The target is ubiquitin conjugating enzyme E2 A, with the sequence: MLNTKVWNIIFFIIDKYIFLNLSFLTTGTFKLTIEFTEEYPNKPPTVRFISKMFHPNVYADGSICLDILQNRWSPTYDVSSILTSIQSLLDEPNPNSPANSQAAQLYQENKREYEKRVSAIVEQSWRDC

The starting design is a 63-residue minibinder: PVFYPPGMSPEEQEASALENIRFLERELREARRNGDSPTMIRILEDFLKIFQDSLAEARRRMQ

Here is the predicted structure of the unmutated complex.
């Protein structure tokens, strides 16, 4: 099951920055941070996975190759829009924004092996707590 | 879209959402009274909406 439509949202505020821990209780626990600046919502926040990820559009450092977080940001988007877009990206990788070439190659050429690697990452996510 | 753990009962979801709404409404009142930046106000409003949507879904799940 790669569908992750349910998030357990844990957040906290430090000065003018908000750090958010999100976890999936049935498919794995993936922590990410959302870092806002005073330019929000005129500019996007920085979103980064802390949990280890294996996904075509997630870089090794946890940053996410997603257009609405970059050149297609709109000040009309909100936190719900960002989280929904990330969730959709996790479910349906974008072949036009490869950030992890091995994951992207497996997704296109060997879906069965791709899904095995994702399942292993989901299992590892529980141990990283 | 509504965000809550799949193993959470509607009653637990409601209680959690109400707790977060109460916290965020208090933070918003303080932020507005203190003249906090529009950015901080917007962030708090964004999260408040998320939990308000979760509350509505929890009540829908109850009947």
């Amino acid at each position: 099951m790669l569908n992750t439509k349910v998030w357990n949202i844990i957040f906290f505020i430090i000065d003018k920055y908000i750090f958010l821990n999100l976890s999936f209780l049935t498919t794995g626990t993936f922590k990410l941070t959302i870092e806002f600046t005073e330019e929000y919502p005129n500019k996007p926040p920085t979103v980064r996975f802390i949990s280890k990820m294996f996904h075509p559009n997630v870089y090794a450092d946890g940053s996410i190759c997603l257009d609405i977080l970059q050149n297609r940001w709109s000040p009309t988007y909100d936190v719900s829009s960002i989280l929904t877009s990330i969730q959709s990206l996790l479910d349906e990788p974008n072949p036009n924004s490869p950030a992890n070439s091995q994951a992207a190659q497996l997704y296109q050429e060997n879906k069965r092996e791709y899904e095995k690697r994702v399942s292993a990452i989901v299992e590892q996510s529980w141990r990283d707590c | 879209p509504v965000f809550y753990p799949p193993g959470m009962s509607p009653e637990e979801q409601e209680a959690s959402a109400l707790e977060n709404i109460r916290f965020l409404e208090r933070e918003l009142r303080e932020a507005r009274r203190n003249g906090d930046s529009p950015t901080m106000i917007r962030i708090l409003e964004d999260f408040l909406k998320i939990f308000q949507d979760s509350l509505a879904e929890a009540r829908r799940r109850m009947q």

The binder's second helix lies across a site formed by target loop residues F36, E38, Y40, P41 and D78 and helical residues V79 and S80, while its N-terminal loop reaches target L83 and T84. All structures and statements about binding here come from computation, not experiment. Below, "position" always refers to the binder, and residues such as Y40 belong to the target unless assigned to the binder.

## Mutant 1: positions 4, 43 and 46

The first mutant combines Y to F at position 4, I to V at position 43 and D to Q at position 46. The tyrosine has no stable contact, the isoleucine rests against F36 and Y40, and the aspartate lies beside D78, hydrogen bonding to Y40 and the V79 backbone. Predicted binding is improved, and this mutant becomes the current lead.

The valine and glutamine keep their predecessors' partners in a shifted pose, and the phenylalanine grazes S23. Glutamine plausibly relieves repulsion from D78 while preserving the hydrogen bonds, although its contribution is not isolated.

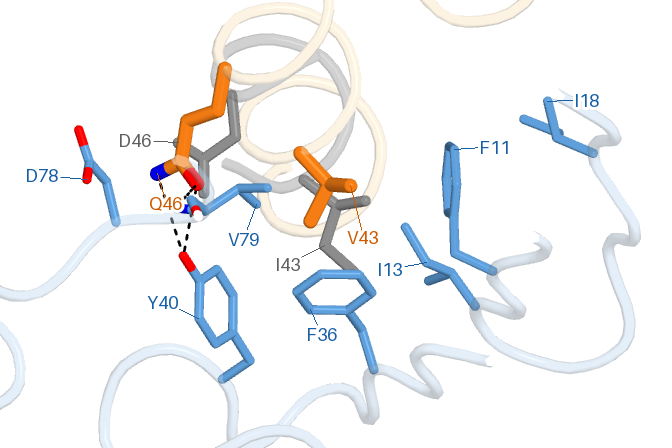
D to Q at position 46 and I to V at position 43, with old side chains gray, new ones orange and target residues, including F36, Y40, D78 and V79, blue. These views use one predicted model apiece and draw its polar contacts as dashes; a bond that most other predictions lack is treated as absent in the text.

## Mutant 2: position 51

F to K at position 51 replaces a second-helix residue with no persistent target contact. The mutant is predicted to bind worse. The lysine finds no partner either, but the pose moves and binder F3 leaves T84, suggesting an indirect effect.

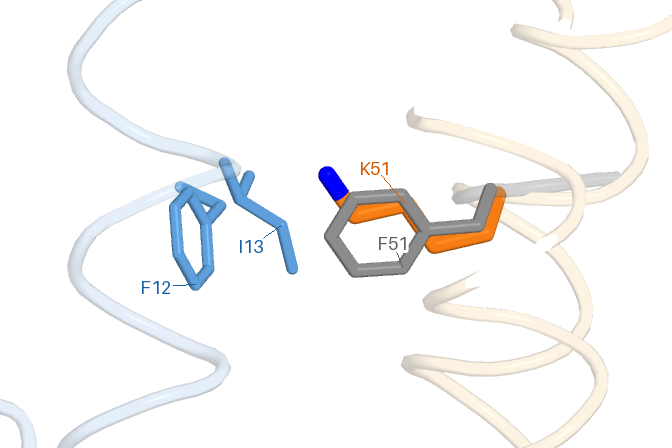
F to K at position 51 near target F12 and I13, with the old binder overlaid on the new pose.

## Mutant 3: position 5

P to D at position 5 alters a loop residue lying against S23. Predicted binding is essentially unchanged, and the current lead stays. The aspartate meets T4 instead, so one contact may compensate for the other.

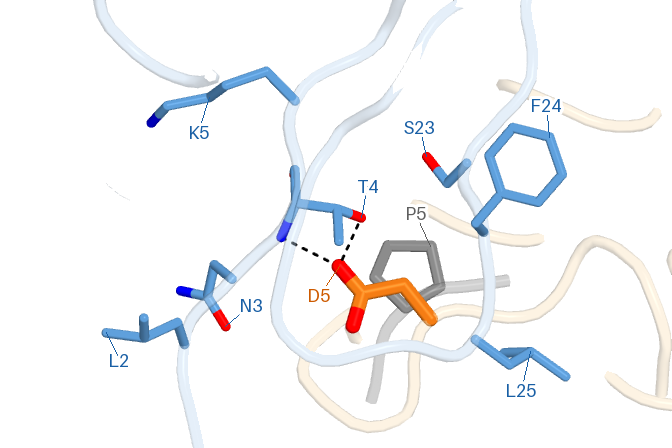
P to D at position 5, with target T4, K5 and S23.

## Mutant 4: positions 3, 8 and 50

F to L at position 3 accompanies M to F at position 8 and I to D at position 50. The original phenylalanine contacts L83 and T84 and shares a backbone hydrogen bond with S23, the methionine brushes T4, and the isoleucine covers V79 and S80. Predicted binding is sharply reduced, with no reliable placement of the binder. A charge against nonpolar V79 is a plausible cause, though the other substitutions may contribute.

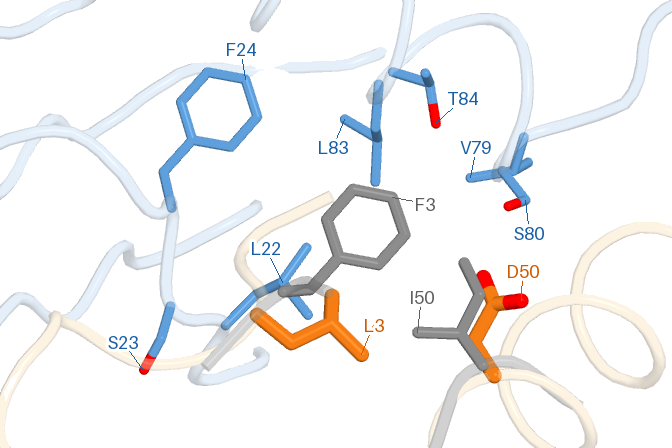
F to L at position 3 and I to D at position 50, overlaid on the earlier pose near target S23, V79 and L83.

## Mutant 5: positions 1, 3 and 37

The substitutions are P to D at position 1, F to Y at position 3 and S to N at position 37. The proline touches T84, the phenylalanine engages S23, L83 and T84, and the serine hydrogen bonds to E38. The combination is predicted to be damaging. None of the new residues holds a contact, and binder T39 loses its bond to E38. A more polar N-terminus may suit the surface around L83 poorly.

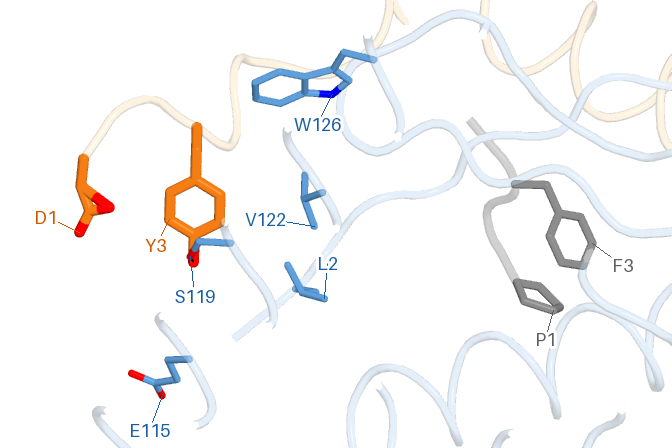
F to Y at position 3 and P to D at position 1 near target S119, V122 and W126, with the old binder overlaid on the new pose.

## Mutant 6: position 47

F to Q at position 47 replaces a ring nestled among I9, L20, F36 and V79. This mutant is predicted to bind far worse, and its pose is uncertain. A polar amide probably cannot stand in for the ring in such hydrophobic surroundings.

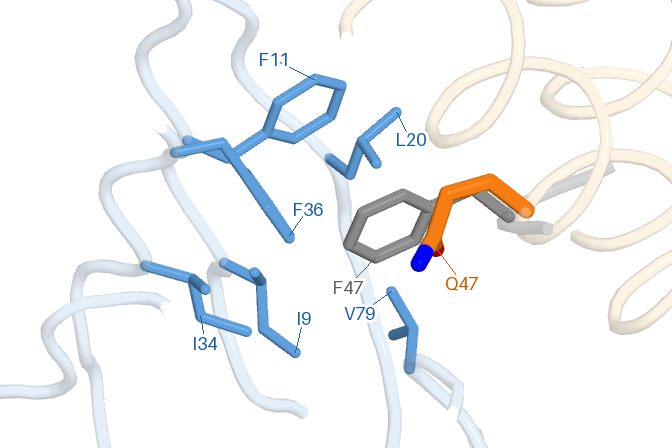
F to Q at position 47, overlaid on the earlier pose among target I9, L20, F36 and V79.

## Mutant 7: positions 1, 2 and 27

Here P to V at position 1 joins V to R at position 2 and E to D at position 27. Beforehand, position 1 contacts T84, position 2 grazes Q87 and position 27 has no regular partner. Predicted binding is reduced. The new valine retains T84, the arginine skims W7 and Q87, and the aspartate brushes I13. Binder L24 gains F11 while binder F3 loses T84, leaving no clear single cause.

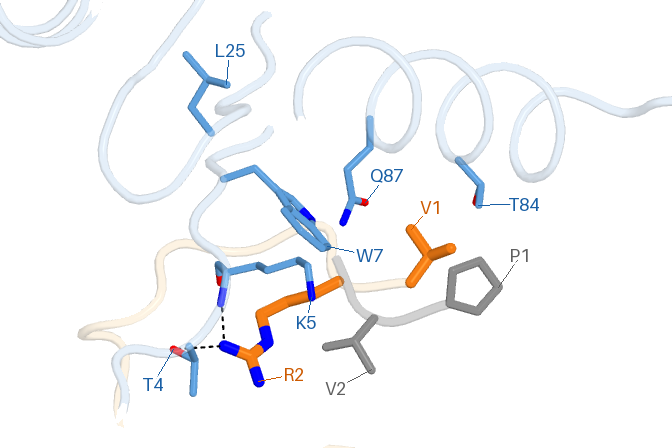
V to R at position 2 and P to V at position 1, with target W7, T84 and Q87.

## Mutant 8: position 47

F to Y at position 47 adds a hydroxyl to the ring contacting I9, L20, F36 and V79. The substitution is predicted to be severely damaging, and no dependable pose emerges. The pocket likely lacks either room or a hydrogen-bond partner for the hydroxyl.

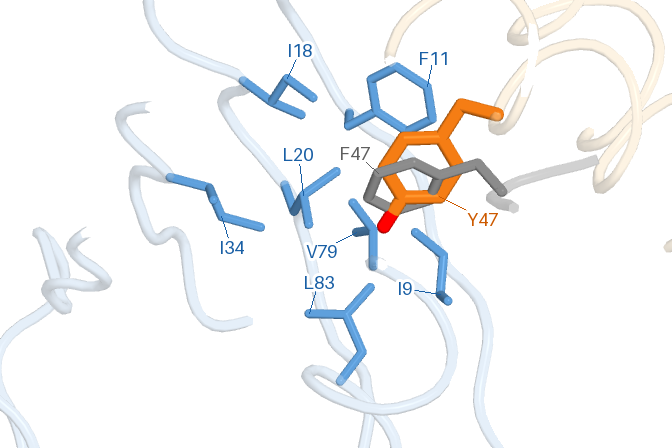
F to Y at position 47, with target I9, I18, L20 and V79.

## Mutant 9: positions 20, 39 and 42

This mutant carries N to L at position 20, T to F at position 39 and R to W at position 42. The asparagine has no lasting contact, the threonine hydrogen bonds to E38 and the Y40 backbone, and the arginine lies along Y40 and P41. Predicted binding is greatly reduced, and the binder's placement is unresolved. Two bulky rings may crowd this target loop.

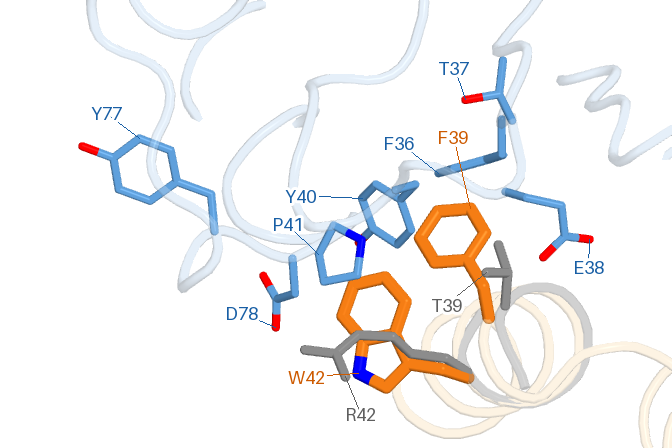
T to F at position 39 and R to W at position 42, overlaid on the earlier pose beside target E38, Y40 and P41.

## Mutant 10: positions 27, 42 and 50

E to G at position 27, R to K at position 42 and I to L at position 50 are made together. The glutamate has no stable partner, the arginine contacts Y40 and P41, and the isoleucine contacts V79 and S80. The set is predicted to be tolerated, but is not carried forward. The lysine only grazes P41 and the leucine keeps just S80. New packing may offset these losses: binder F3 trades T84 for L22 and Q87, and binder F4 reaches W7.

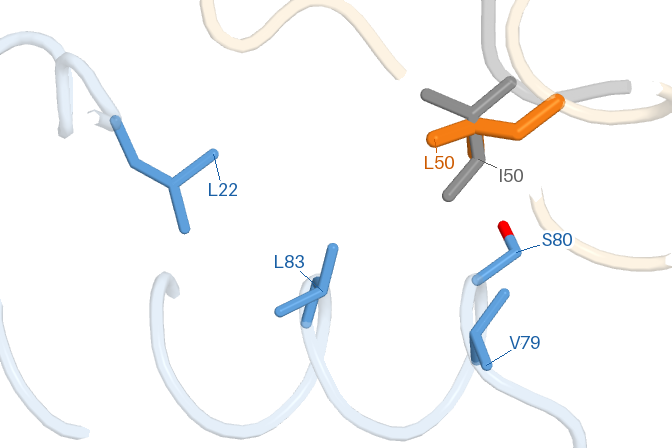
I to L at position 50, with target L22, V79, S80 and L83.

## Mutant 11: position 50

I to Q at position 50 changes the side chain covering V79 and S80. The mutant is predicted to bind much worse, without a well-defined pose. This suggests that V79 needs a nonpolar neighbour, consistent with the results for mutants containing aspartate or leucine here.

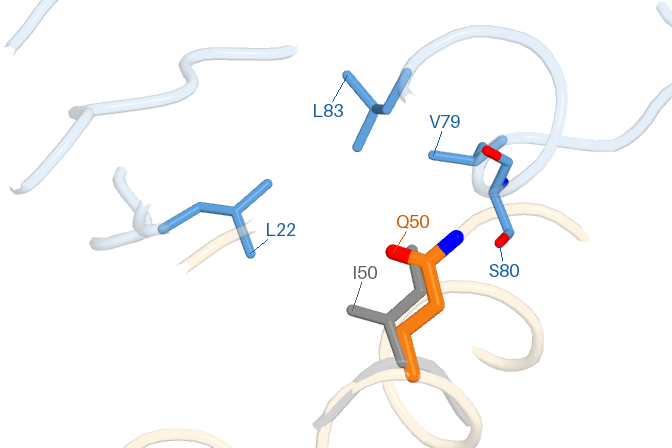
I to Q at position 50, overlaid on the earlier pose near target V79 and S80.

## Mutant 12: position 1

P to I at position 1 exchanges the residue resting on T84. Predicted binding is reduced. The pose shifts, but isoleucine still meets T84, so the contacts do not explain the loss.

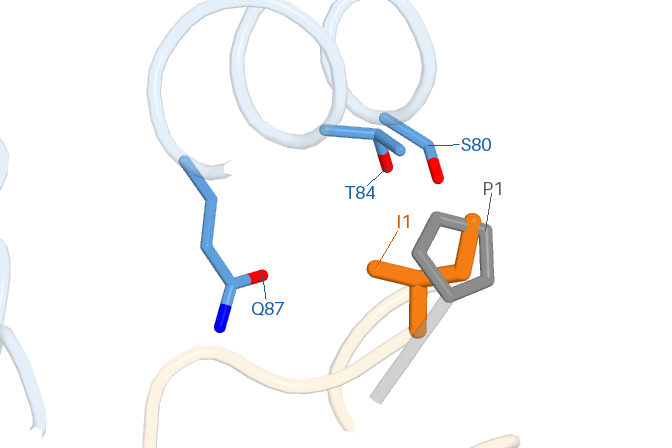
P to I at position 1 near target S80, T84 and Q87, with the old binder overlaid on the new pose.

## Mutant 13: positions 6, 20 and 47

P to Q at position 6 and N to F at position 20 accompany F to Y at position 47. Only the last of these sites has steady contacts, with I9, L20, F36 and V79. Predicted binding is strongly reduced, and the complex cannot be modelled reliably. The tyrosine alone has this effect in mutant 8, and the additions do not rescue it.

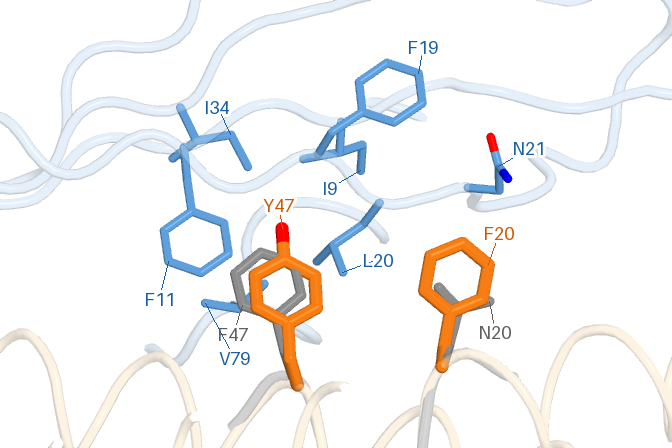
F to Y at position 47 and N to F at position 20, overlaid on the earlier pose near target I9, L20 and V79.

## Mutant 14: positions 1, 39 and 43

P to Q at position 1 is combined with T to L at position 39 and V to L at position 43. The proline contacts T84, the threonine bonds to E38 and the Y40 backbone, and the valine sits against F36 and Y40. Together they are predicted to be highly damaging.

The glutamine only skims T84, position 39 retains just its packing with Y40, and position 43 adds I18. Binder S37 loses E38 and binder R42 loses Y40, suggesting that the larger leucines displace the helix.

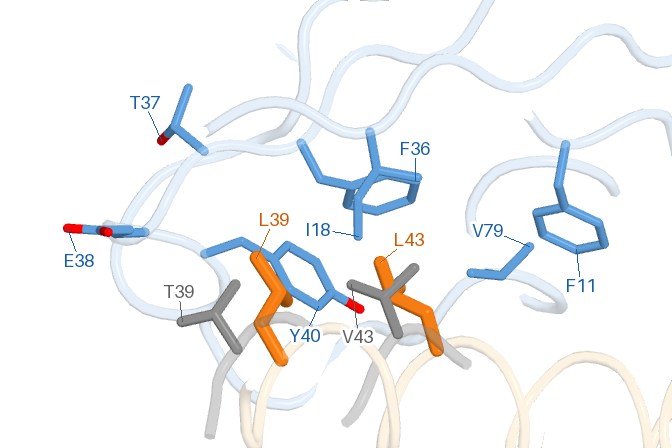
T to L at position 39 and V to L at position 43, with target I18, F36, E38 and Y40.

## Mutant 15: positions 5, 27 and 46

The substitutions are P to N at position 5, E to W at position 27 and Q to Y at position 46. The proline touches S23, the glutamate lacks a steady partner, and the glutamine bridges Y40 and the V79 backbone. The mutant is predicted to bind far worse and has no trustworthy pose. Losing the glutamine's hydrogen bonds is one possible reason.

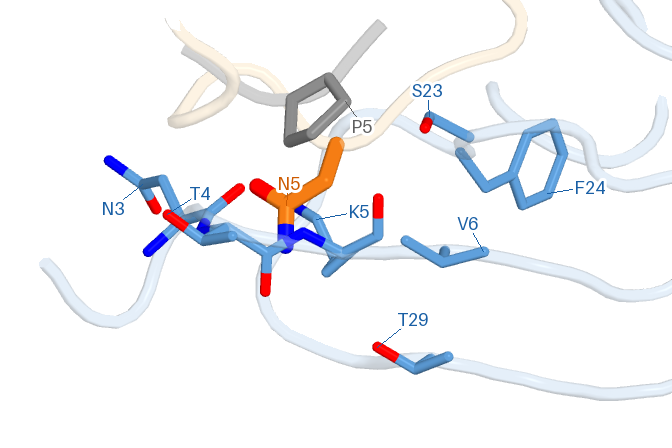
P to N at position 5, overlaid on the earlier pose near target T4, S23 and F24.

## Mutant 16: position 39

T to V at position 39 swaps a hydroxyl for a methyl group in the residue that hydrogen bonds to E38 and the Y40 backbone. The substitution is predicted to be advantageous, making this mutant the current lead.

Valine gives up those bonds but still fits against E38 and Y40. In the shifted pose, binder S16 and N20 bond to the W7 backbone and binder F51 meets I9. The gain may come from keeping threonine's compact shape while letting the first helix settle onto the target.

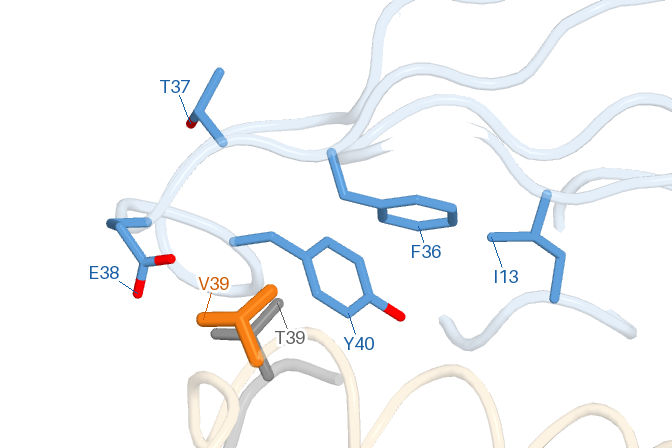
T to V at position 39, with target F36, E38 and Y40.

## Mutant 17: position 2

V to K at position 2 replaces a residue in slight contact with Q87. Predicted binding is about unchanged, and the substitution is not kept. The lysine hydrogen bonds to S80 and T84, but such bonds may gain little over those made with water.

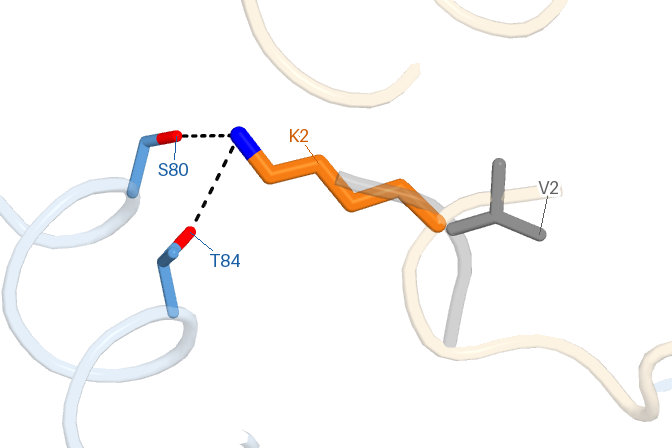
V to K at position 2, with target S80 and T84.

## What the predictions favor

The best design overall is mutant 16, carrying Y to F at position 4, T to V at position 39, I to V at position 43 and D to Q at position 46. It is predicted to bind better than the start, with a confidently modelled interface.

Its sequence is: PVFFPPGMSPEEQEASALENIRFLERELREARRNGDSPVMIRVLEQFLKIFQDSLAEARRRMQ

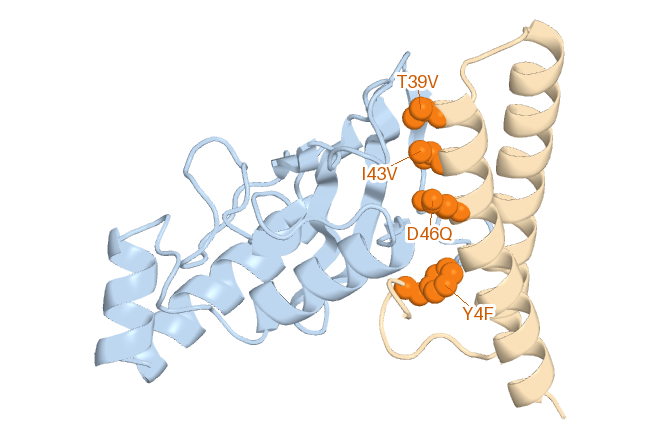
The final complex, with the target pale blue, the binder pale orange and side chains that differ from the start as orange spheres.

The predictions favor a hydrophobic centre on the second helix: phenylalanine at position 47, finally seated among I10, I18, L20 and V79, and an aliphatic residue at position 50. Beside it, they favor compact valines at positions 39 and 43 against Y40, and a neutral hydrogen-bonding glutamine at position 46 near D78, although of these three only position 39 is tested alone. In the N-terminal loop, the preferred design has proline at position 1 on T84, phenylalanine at position 3 among L22, F24 and L83, and phenylalanine at position 4 against W7 and I9.

The clearest things to avoid are polar groups at positions 47 and 50, including even a tyrosine hydroxyl at position 47. Lysine at position 51 and isoleucine at position 1 are also disfavored, as are, on the evidence of combined substitutions only, bulkier side chains facing the target loop from E38 to P41.